# Designing a nanobody against a Geobacillus Mrr domain protein

The target is a restriction endonuclease type IV Mrr domain-containing protein from Geobacillus.

Target sequence: MEFEQLVYLYLKSTGWQPIKTPEAKDGGVDIVVTNKADGLKIAVQVKHYYRSKSQVTVKDIRELDSAKKNHGCIGTWFITSGTFTNAALVEADMRKMRTSDITYVETKILPWREHQARKHQKSHS

Starting nanobody, numbered sequentially along the chain: QVQLQESGGGLVQAGGSLRLSCAASGNPDSLYRMGWYRQAPGKEREFVAAINDGGTTSYADSVKGRFTISRDNAKNTVYLQMNSLKPEDTAVYYCASIIYDYWGQGTQVTVSS

In silico complex, binder last:
Amino acid sequence: MEFEQLVYLYLKSTGWQPIKTPEAKDGGVDIVVTNKADGLKIAVQVKHYYRSKSQVTVKDIRELDSAKKNHGCIGTWFITSGTFTNAALVEADMRKMRTSDITYVETKILPWREHQARKHQKSHS
Amino acid sequence: QVQLQESGGGLVQAGGSLRLSCAASGNPDSLYRMGWYRQAPGKEREFVAAINDGGTTSYADSVKGRFTISRDNAKNTVYLQMNSLKPEDTAVYYCASIIYDYWGQGTQVTVSS
Repeated sequence: MEFEQLVYLYLKSTGWQPIKTPEAKDGGVDIVVTNKADGLKIAVQVKHYYRSKSQVTVKDIRELDSAKKNHGCIGTWFITSGTFTNAALVEADMRKMRTSDITYVETKILPWREHQARKHQKSHS
Repeated sequence: QVQLQESGGGLVQAGGSLRLSCAASGNPDSLYRMGWYRQAPGKEREFVAAINDGGTTSYADSVKGRFTISRDNAKNTVYLQMNSLKPEDTAVYYCASIIYDYWGQGTQVTVSS
């Protein structure tokens, strides 16, 4: 399963109401979700690193923040299977951007996926 | 609605240590990314450290290697372990829910030479 599809299904299953978006040329938005608390839209970028040494940079943070309004979004969320540089995390905090890295994937998304797999096994038995 | 309550501040000698605590309550999404800021007299409030609910941290350059942020998600409590304290660390330290701009009342840390 591709990483972006895994993130989409996780968000759908956990109540974020995700909608996939067409590719944008300049640091686009992959998914739009709706904040459960206030109904406002959040622009989500998903970045899968083939090699674990790649990091999200300040440039990447700025690109997502700039792209959000093209999708009618007030909030931003950057999700990666890699890591963020310290400077990128500081920049994201200044812009009130939600960030999720490999630790989030390992502690939230993958356990959810395993739980879903066990549920499917029980339904077939 | 988020409520944040700092504790653990006080007077300490240079080179000493303190551990600050922030008890938080409210909507879990509002507690996603928590942090510490500080404000010394006559200066603007500055970032110290932040941590998200998955444990990813960031630090201001001035505190790297000396301060450690951590959290206990079951207790909704965030900690700042401050080691090798310097007089320049003297400030009011604020706990914050960064994404949603909730702030505690602050706790005073005074480092004497």

All structures and binding effects described here are computer predictions, not laboratory measurements.

## Round 1: glutamate in place of Tyr59

The binder's Tyr59, in CDR2, hydrogen-bonds through its backbone to the target's Asn86. Glutamate is predicted to be tolerated, and the starting design remains the reference. Glu59 only grazes Asn86, so the original bond probably contributes little.

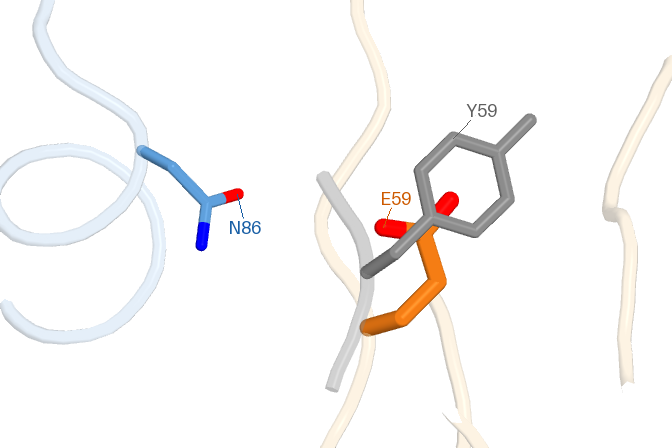
Glutamate in place of Tyr59 near the target's Asn86, with the old side chain gray, the new one orange and target residues blue. Throughout, dashed lines are the polar contacts of just the one model drawn; some don't hold up in repeat predictions, and the text doesn't count them.

## Round 2: isoleucine in place of Asp29

In CDR1, Asp29 rests against the target's Trp16 and forms a salt bridge with its Arg98. Computed binding goes down with isoleucine, and the mutation is dropped. The variant has no reliable placement on the target, but losing the charge that paired with Arg98 is a plausible cause.

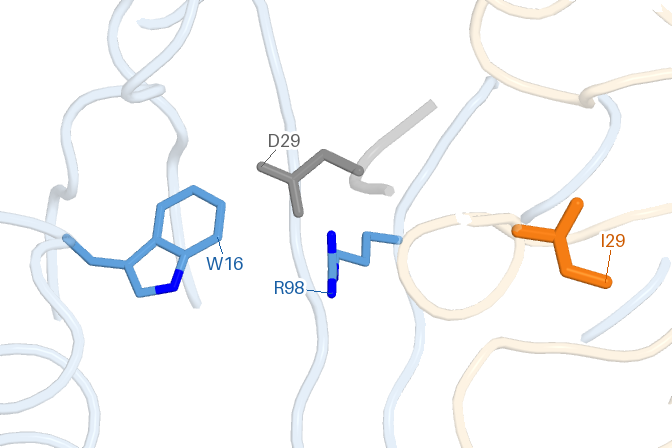
Isoleucine in place of Asp29, overlaid on the reference pose beside the target's Trp16 and Arg98.

## Round 3: isoleucine in place of Thr56

Thr56 of CDR2 touches the target's Leu89 and Asp101, hydrogen-bonding to the latter. The mutation is predicted to be damaging and is not kept. The modelled complex becomes uncertain. Isoleucine could suit the neighboring leucine, but it has no hydroxyl to offer the aspartate.

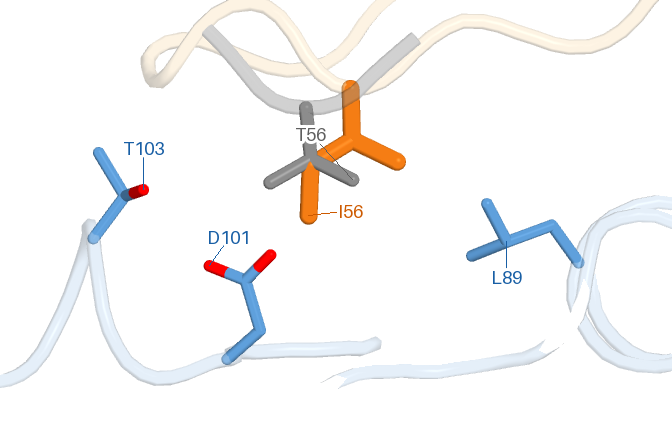
Isoleucine in place of Thr56, with the target's Leu89, Asp101 and Thr103.

## Round 4: histidine in place of Arg33

Arg33, in CDR1, lies against the target's helical Asp93 and forms a salt bridge with it. With histidine, computed binding goes up sharply, and this design becomes the reference.

His33 hydrogen-bonds to the target's Asp93 and Thr99 backbone while contacting its Arg98 and Thr99. The whole pose shifts. The binder's Phe47 meets Asp93, its Asn52 gains a hydrogen bond to Thr99, and its Asp53 pairs with Arg98. Meanwhile, the binder's Asp29 loses its salt bridge to Arg98, and its Ile99 leaves the target's Lys96. The compact ring probably lets the binder settle against helix and strand together, which may be worth more than the old charge pair.

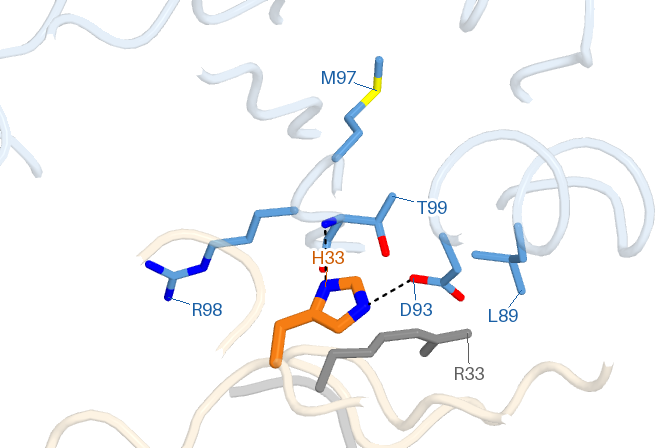
Histidine in place of Arg33, with the target's Leu89, Asp93, Met97, Arg98 and Thr99.

## Round 5: isoleucine in place of Ser58

Ser58 in CDR2 contacts the target's Leu89 and hydrogen-bonds to its Asp93. Isoleucine is predicted to be severely damaging, so serine stays. No dependable pose emerges. The larger, branched side chain cannot make the hydrogen bond and may also crowd the helix.

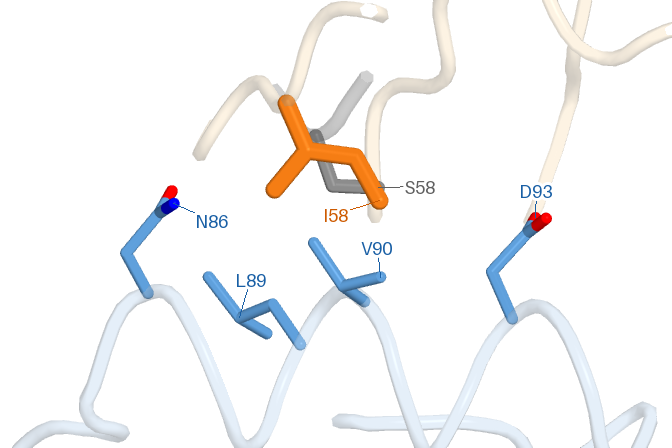
Isoleucine in place of Ser58, with the target's Asn86, Leu89, Val90 and Asp93.

## Round 6: glutamate in place of Ser97

The CDR3 residue Ser97 has only marginal contact with the target's Lys96. Computed binding goes down steeply, and the reference stands. The variant cannot be placed with confidence, and so faint an original contact does not explain the loss.

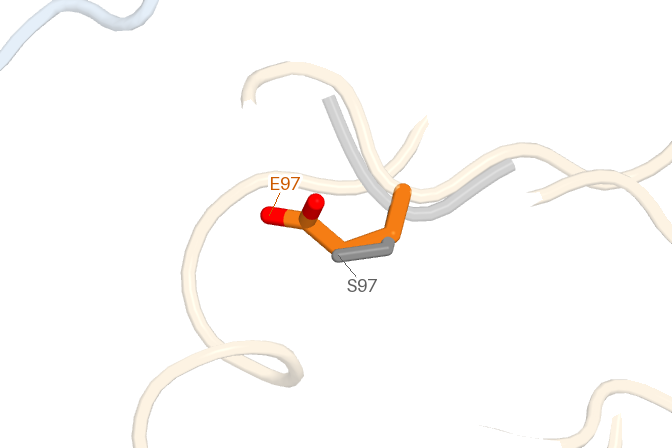
Glutamate in place of Ser97, with no target residue close enough to draw.

## Round 7: tryptophan in place of His33

The binder's His33 links the target's Asp93 to the strand carrying Arg98 and Thr99. Tryptophan is predicted to be highly damaging, and histidine is retained. The binding mode is left unresolved. Since both arginine and tryptophan fare worse than histidine, this site seems to favor a compact hydrogen-bonding side chain.

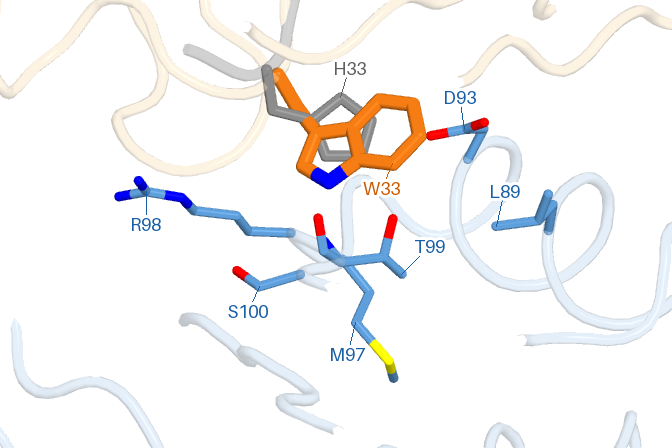
Tryptophan in place of His33, overlaid on the reference pose near the target's Asp93, Arg98 and Thr99.

## Round 8: serine in place of Asp53

Asp53 of CDR2 nestles against the target's Arg98, Thr99, Ser100 and Tyr104. It forms a salt bridge with Arg98, a hydrogen bond with Ser100 and a backbone-to-backbone bond with Thr99. Serine sends computed binding far down and is discarded. No trustworthy pose results, probably because a short, neutral side chain cannot replace the carboxylate facing Arg98.

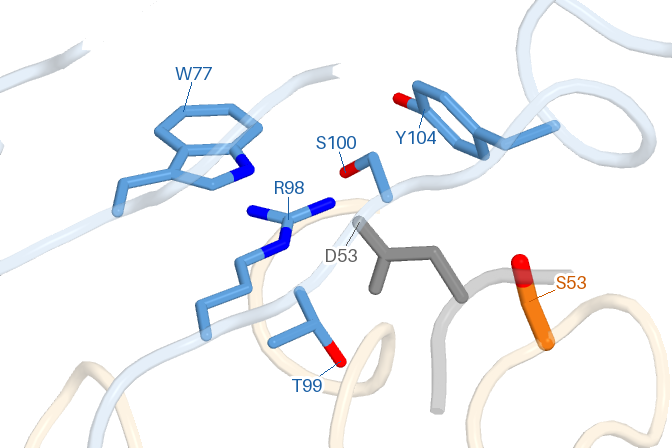
Serine in place of Asp53, overlaid on the reference pose near the target's Arg98, Thr99, Ser100 and Tyr104.

## Round 9: valine in place of Ser58

The binder's Ser58 sits by the target's Leu89 and bonds to its Asp93. This mutation is predicted to be very damaging, and serine again stays. Val58 contacts the target's Asn86 and Leu89 but makes no bond to Asp93. The binder's His33 also loses its Asp93 bond, gaining one to the target's Met97 backbone. Taken with isoleucine, this suggests that nonpolar contact cannot make up for serine's hydroxyl.

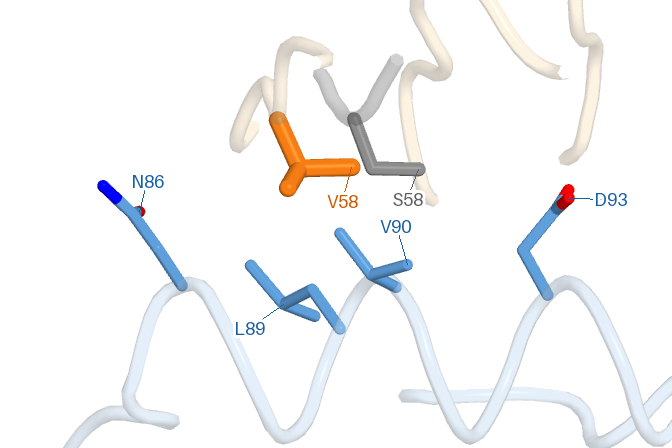
Valine in place of Ser58, with the target's Asn86, Leu89, Val90 and Asp93.

## Round 10: asparagine in place of Gly54

Gly54, in CDR2, just brushes the target's Asp101, Thr103 and Tyr104. Computed binding goes down heavily with asparagine, which is not carried forward. The prediction settles on no clear pose. There may be too little room here for an amide side chain.

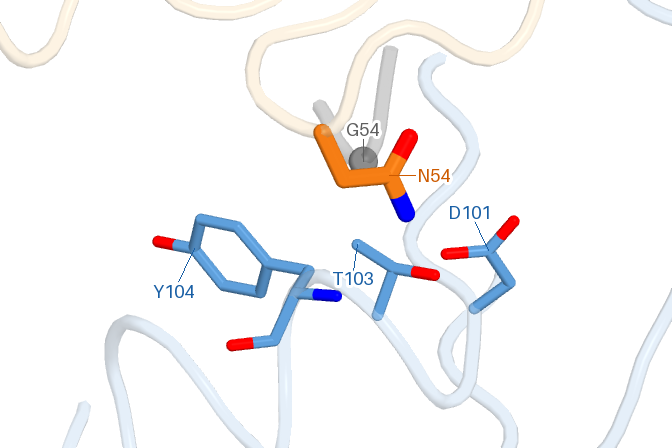
Asparagine in place of Gly54, overlaid on the reference pose beside the target's Asp101, Thr103 and Tyr104.

## Round 11: serine in place of Gly54

The same glycine, at the fringe of the target's Asp101, Thr103 and Tyr104, now becomes serine. Computed binding holds about level, and the reference keeps glycine. Ser54 hydrogen-bonds to the target's Asp101 and to the backbones of Asp101 and Tyr104, and touches Thr103. The binder's Tyr32 loses contact with the target's Arg98. A small side chain apparently fits, though its extra bonds bring no net predicted gain.

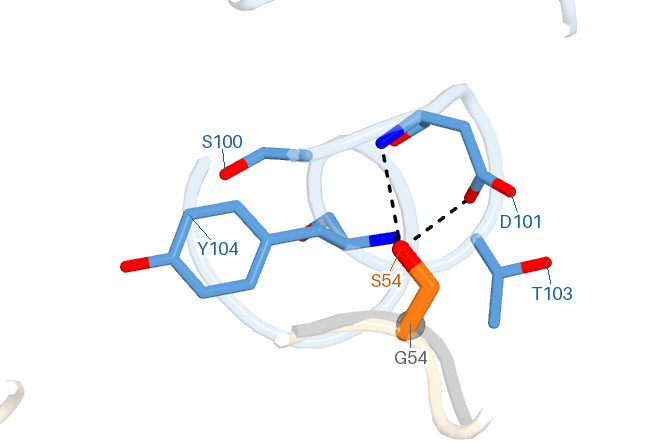
Serine in place of Gly54, with the target's Ser100, Asp101, Thr103 and Tyr104.

## Round 12: glutamine in place of Asp101

The binder's own Asp101, in CDR3, hardly reaches the target's Lys96 in the current pose. Glutamine is predicted to be advantageous and joins His33 in the new reference. Gln101 hydrogen-bonds to the Lys96 backbone, plausibly because it is longer and, unlike aspartate, can donate a hydrogen bond. Elsewhere, the binder's Tyr32 trades contact with the target's Arg98 for a hydrogen bond to its Lys108.

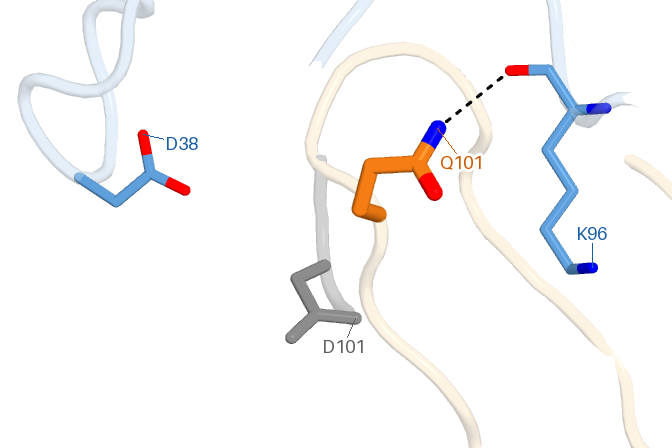
Glutamine in place of the binder's Asp101, with the target's Asp38 and Lys96.

## Round 13: tyrosine in place of Asn52

Asn52 of CDR2 touches and hydrogen-bonds to the target's Thr99. A large drop in computed binding follows, and the mutation is set aside. The variant's placement is unreliable. A bulky ring likely disrupts the close polar fit against the strand.

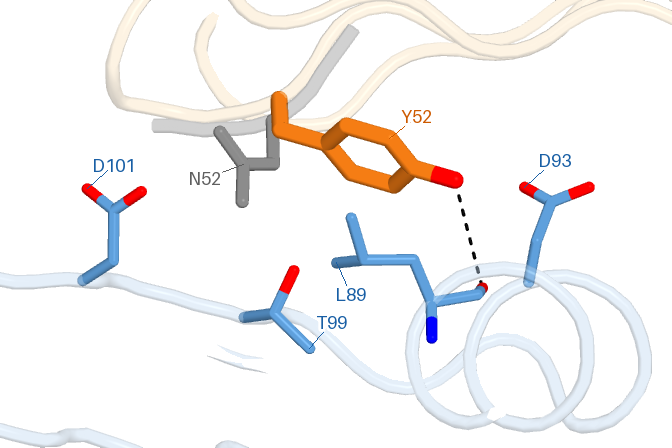
Tyrosine in place of Asn52, with the target's Leu89, Asp93, Thr99 and Asp101.

## Round 14: histidine in place of Tyr32

In CDR1, Tyr32 leans on the target's Tyr104 and Lys108 and hydrogen-bonds to the lysine. Histidine is predicted to be tolerated, leaving the reference unchanged. His32 gives up those contacts and only skims the target's Arg98, which suggests they are dispensable.

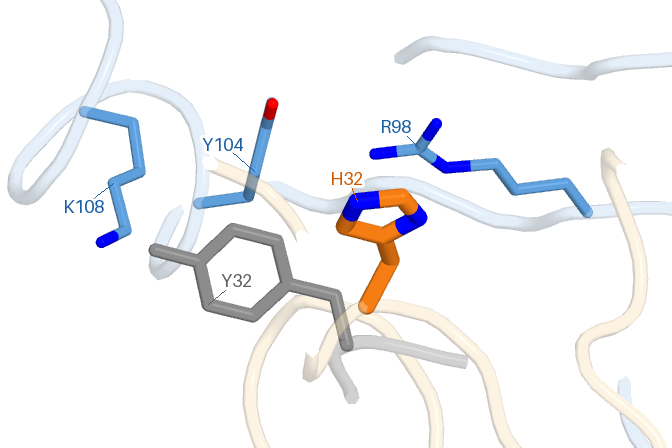
Histidine in place of Tyr32, with the target's Arg98, Tyr104 and Lys108.

## Round 15: glutamine in place of Ile99

Ile99 in CDR3 contacts the target's Trp16 and Arg98, and its backbone hydrogen-bonds to the target's Asn35. Computed binding goes up, and Gln99 enters the reference. Of those contacts, glutamine keeps only Arg98. The binder's neighboring Tyr100 takes over the backbone bond to Asn35 and shifts its packing from that residue to the target's Lys36. The benefit may come from this resettling of the loop more than from glutamine's own contacts.

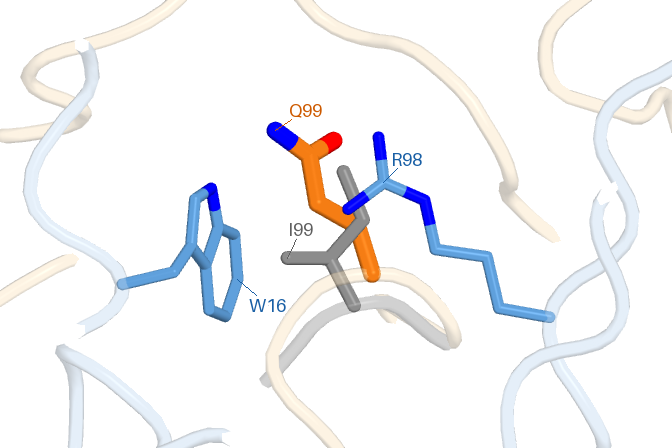
Glutamine in place of Ile99, with the target's Trp16 and Arg98.

## Round 16: proline in place of Gly54

The binder's Gly54 still makes only glancing contact with the target's Asp101, Thr103 and Tyr104. Proline is predicted to be strongly damaging and is rejected. Pro54 meets the target's Thr103, but the binder's Asp53 loses its packing against Arg98 and Thr99 and its backbone bond to Thr99. The rigid ring probably distorts the loop. Across the variants tried, this position seems to need both small size and flexibility.

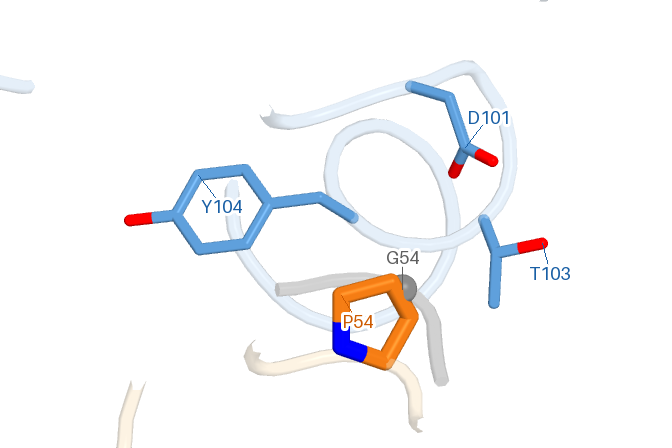
Proline in place of Gly54, with the target's Asp101, Thr103 and Tyr104.

## Round 17: lysine in place of Ile98

Ile98 of CDR3 lies along the target's Lys96, Met97 and Arg98. With lysine, computed binding goes down a long way, so isoleucine remains. Lys98 forms a salt bridge with the target's Asp93 and still touches Lys96, but leaves Met97 and Arg98. The binder's Asp53 loses packing against the target's Thr99, and its Tyr100 slips from Lys36 back to Asn35, losing the backbone bond. The new charge pair apparently cannot repay the disturbed fit.

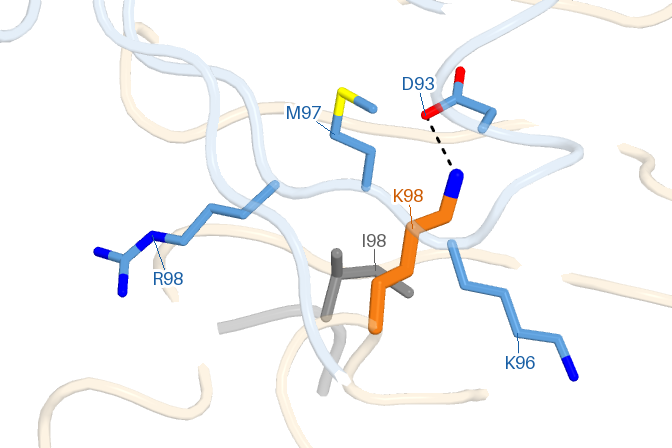
Lysine in place of Ile98, with the target's Asp93, Lys96, Met97 and Arg98.

## Round 18: phenylalanine in place of Tyr59

Tyr59 of CDR2 now has only slight contact with the target's Val90. Computed binding is essentially unchanged, and the mutation is not adopted. Phe59 is just as peripheral, consistent with the earlier tolerance of glutamate.

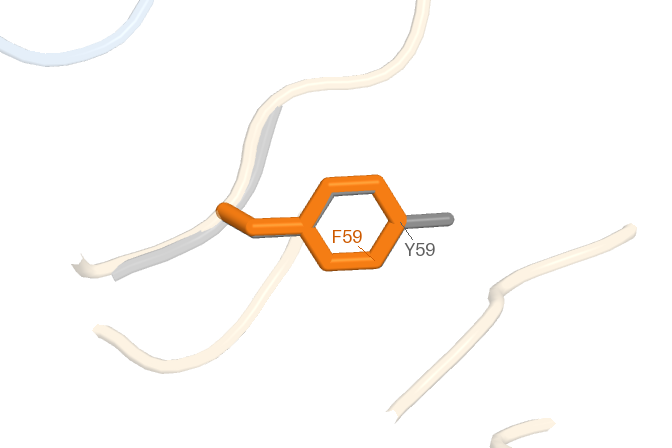
Phenylalanine in place of Tyr59, with no target residue close enough to draw.

## The final design

The best design has histidine in place of Arg33, glutamine in place of Ile99 and glutamine in place of Asp101. Its computed binding is far above that of the starting nanobody, and its interface is predicted with confidence.

Final sequence: QVQLQESGGGLVQAGGSLRLSCAASGNPDSLYHMGWYRQAPGKEREFVAAINDGGTTSYADSVKGRFTISRDNAKNTVYLQMNSLKPEDTAVYYCASIQYQYWGQGTQVTVSS

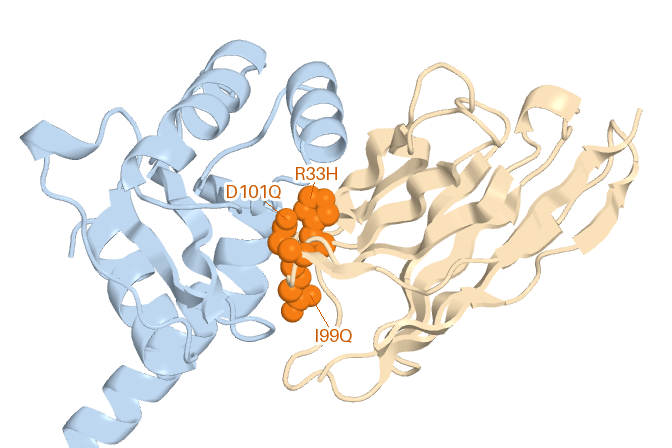
The final complex, with the target pale blue, the binder pale orange and the side chains that differ from the start as orange spheres.

## What this target wants from a binder

The predictions favor a binder that engages both the target's helix at Leu89 and Asp93 and its strand from Arg98 to Ser100. On the binder, compact polar side chains carry this interface: His33 bridges Asp93 and Thr99, Ser58 bonds to Asp93, Asn52 to Thr99, and Thr56 to the target's Asp101. The binder's Asp53 supplies a negative charge for Arg98.

In CDR3, the predictions favor nonpolar Ile98 along the target's Lys96 to Arg98, glutamine at 99, and a hydrogen-bond donor such as glutamine at 101 for the Lys96 backbone. Binder positions 32 and 59 appear more forgiving.

The predictions disfavor bulky rings at binder positions 33 and 52, nonpolar replacements at 29, 56 and 58, loss of the charge at 53, glutamate at 97 and lysine at 98. Position 54 is best left as glycine or serine. A new salt bridge or hydrogen bond is no assurance of a predicted gain, especially when neighboring contacts are lost.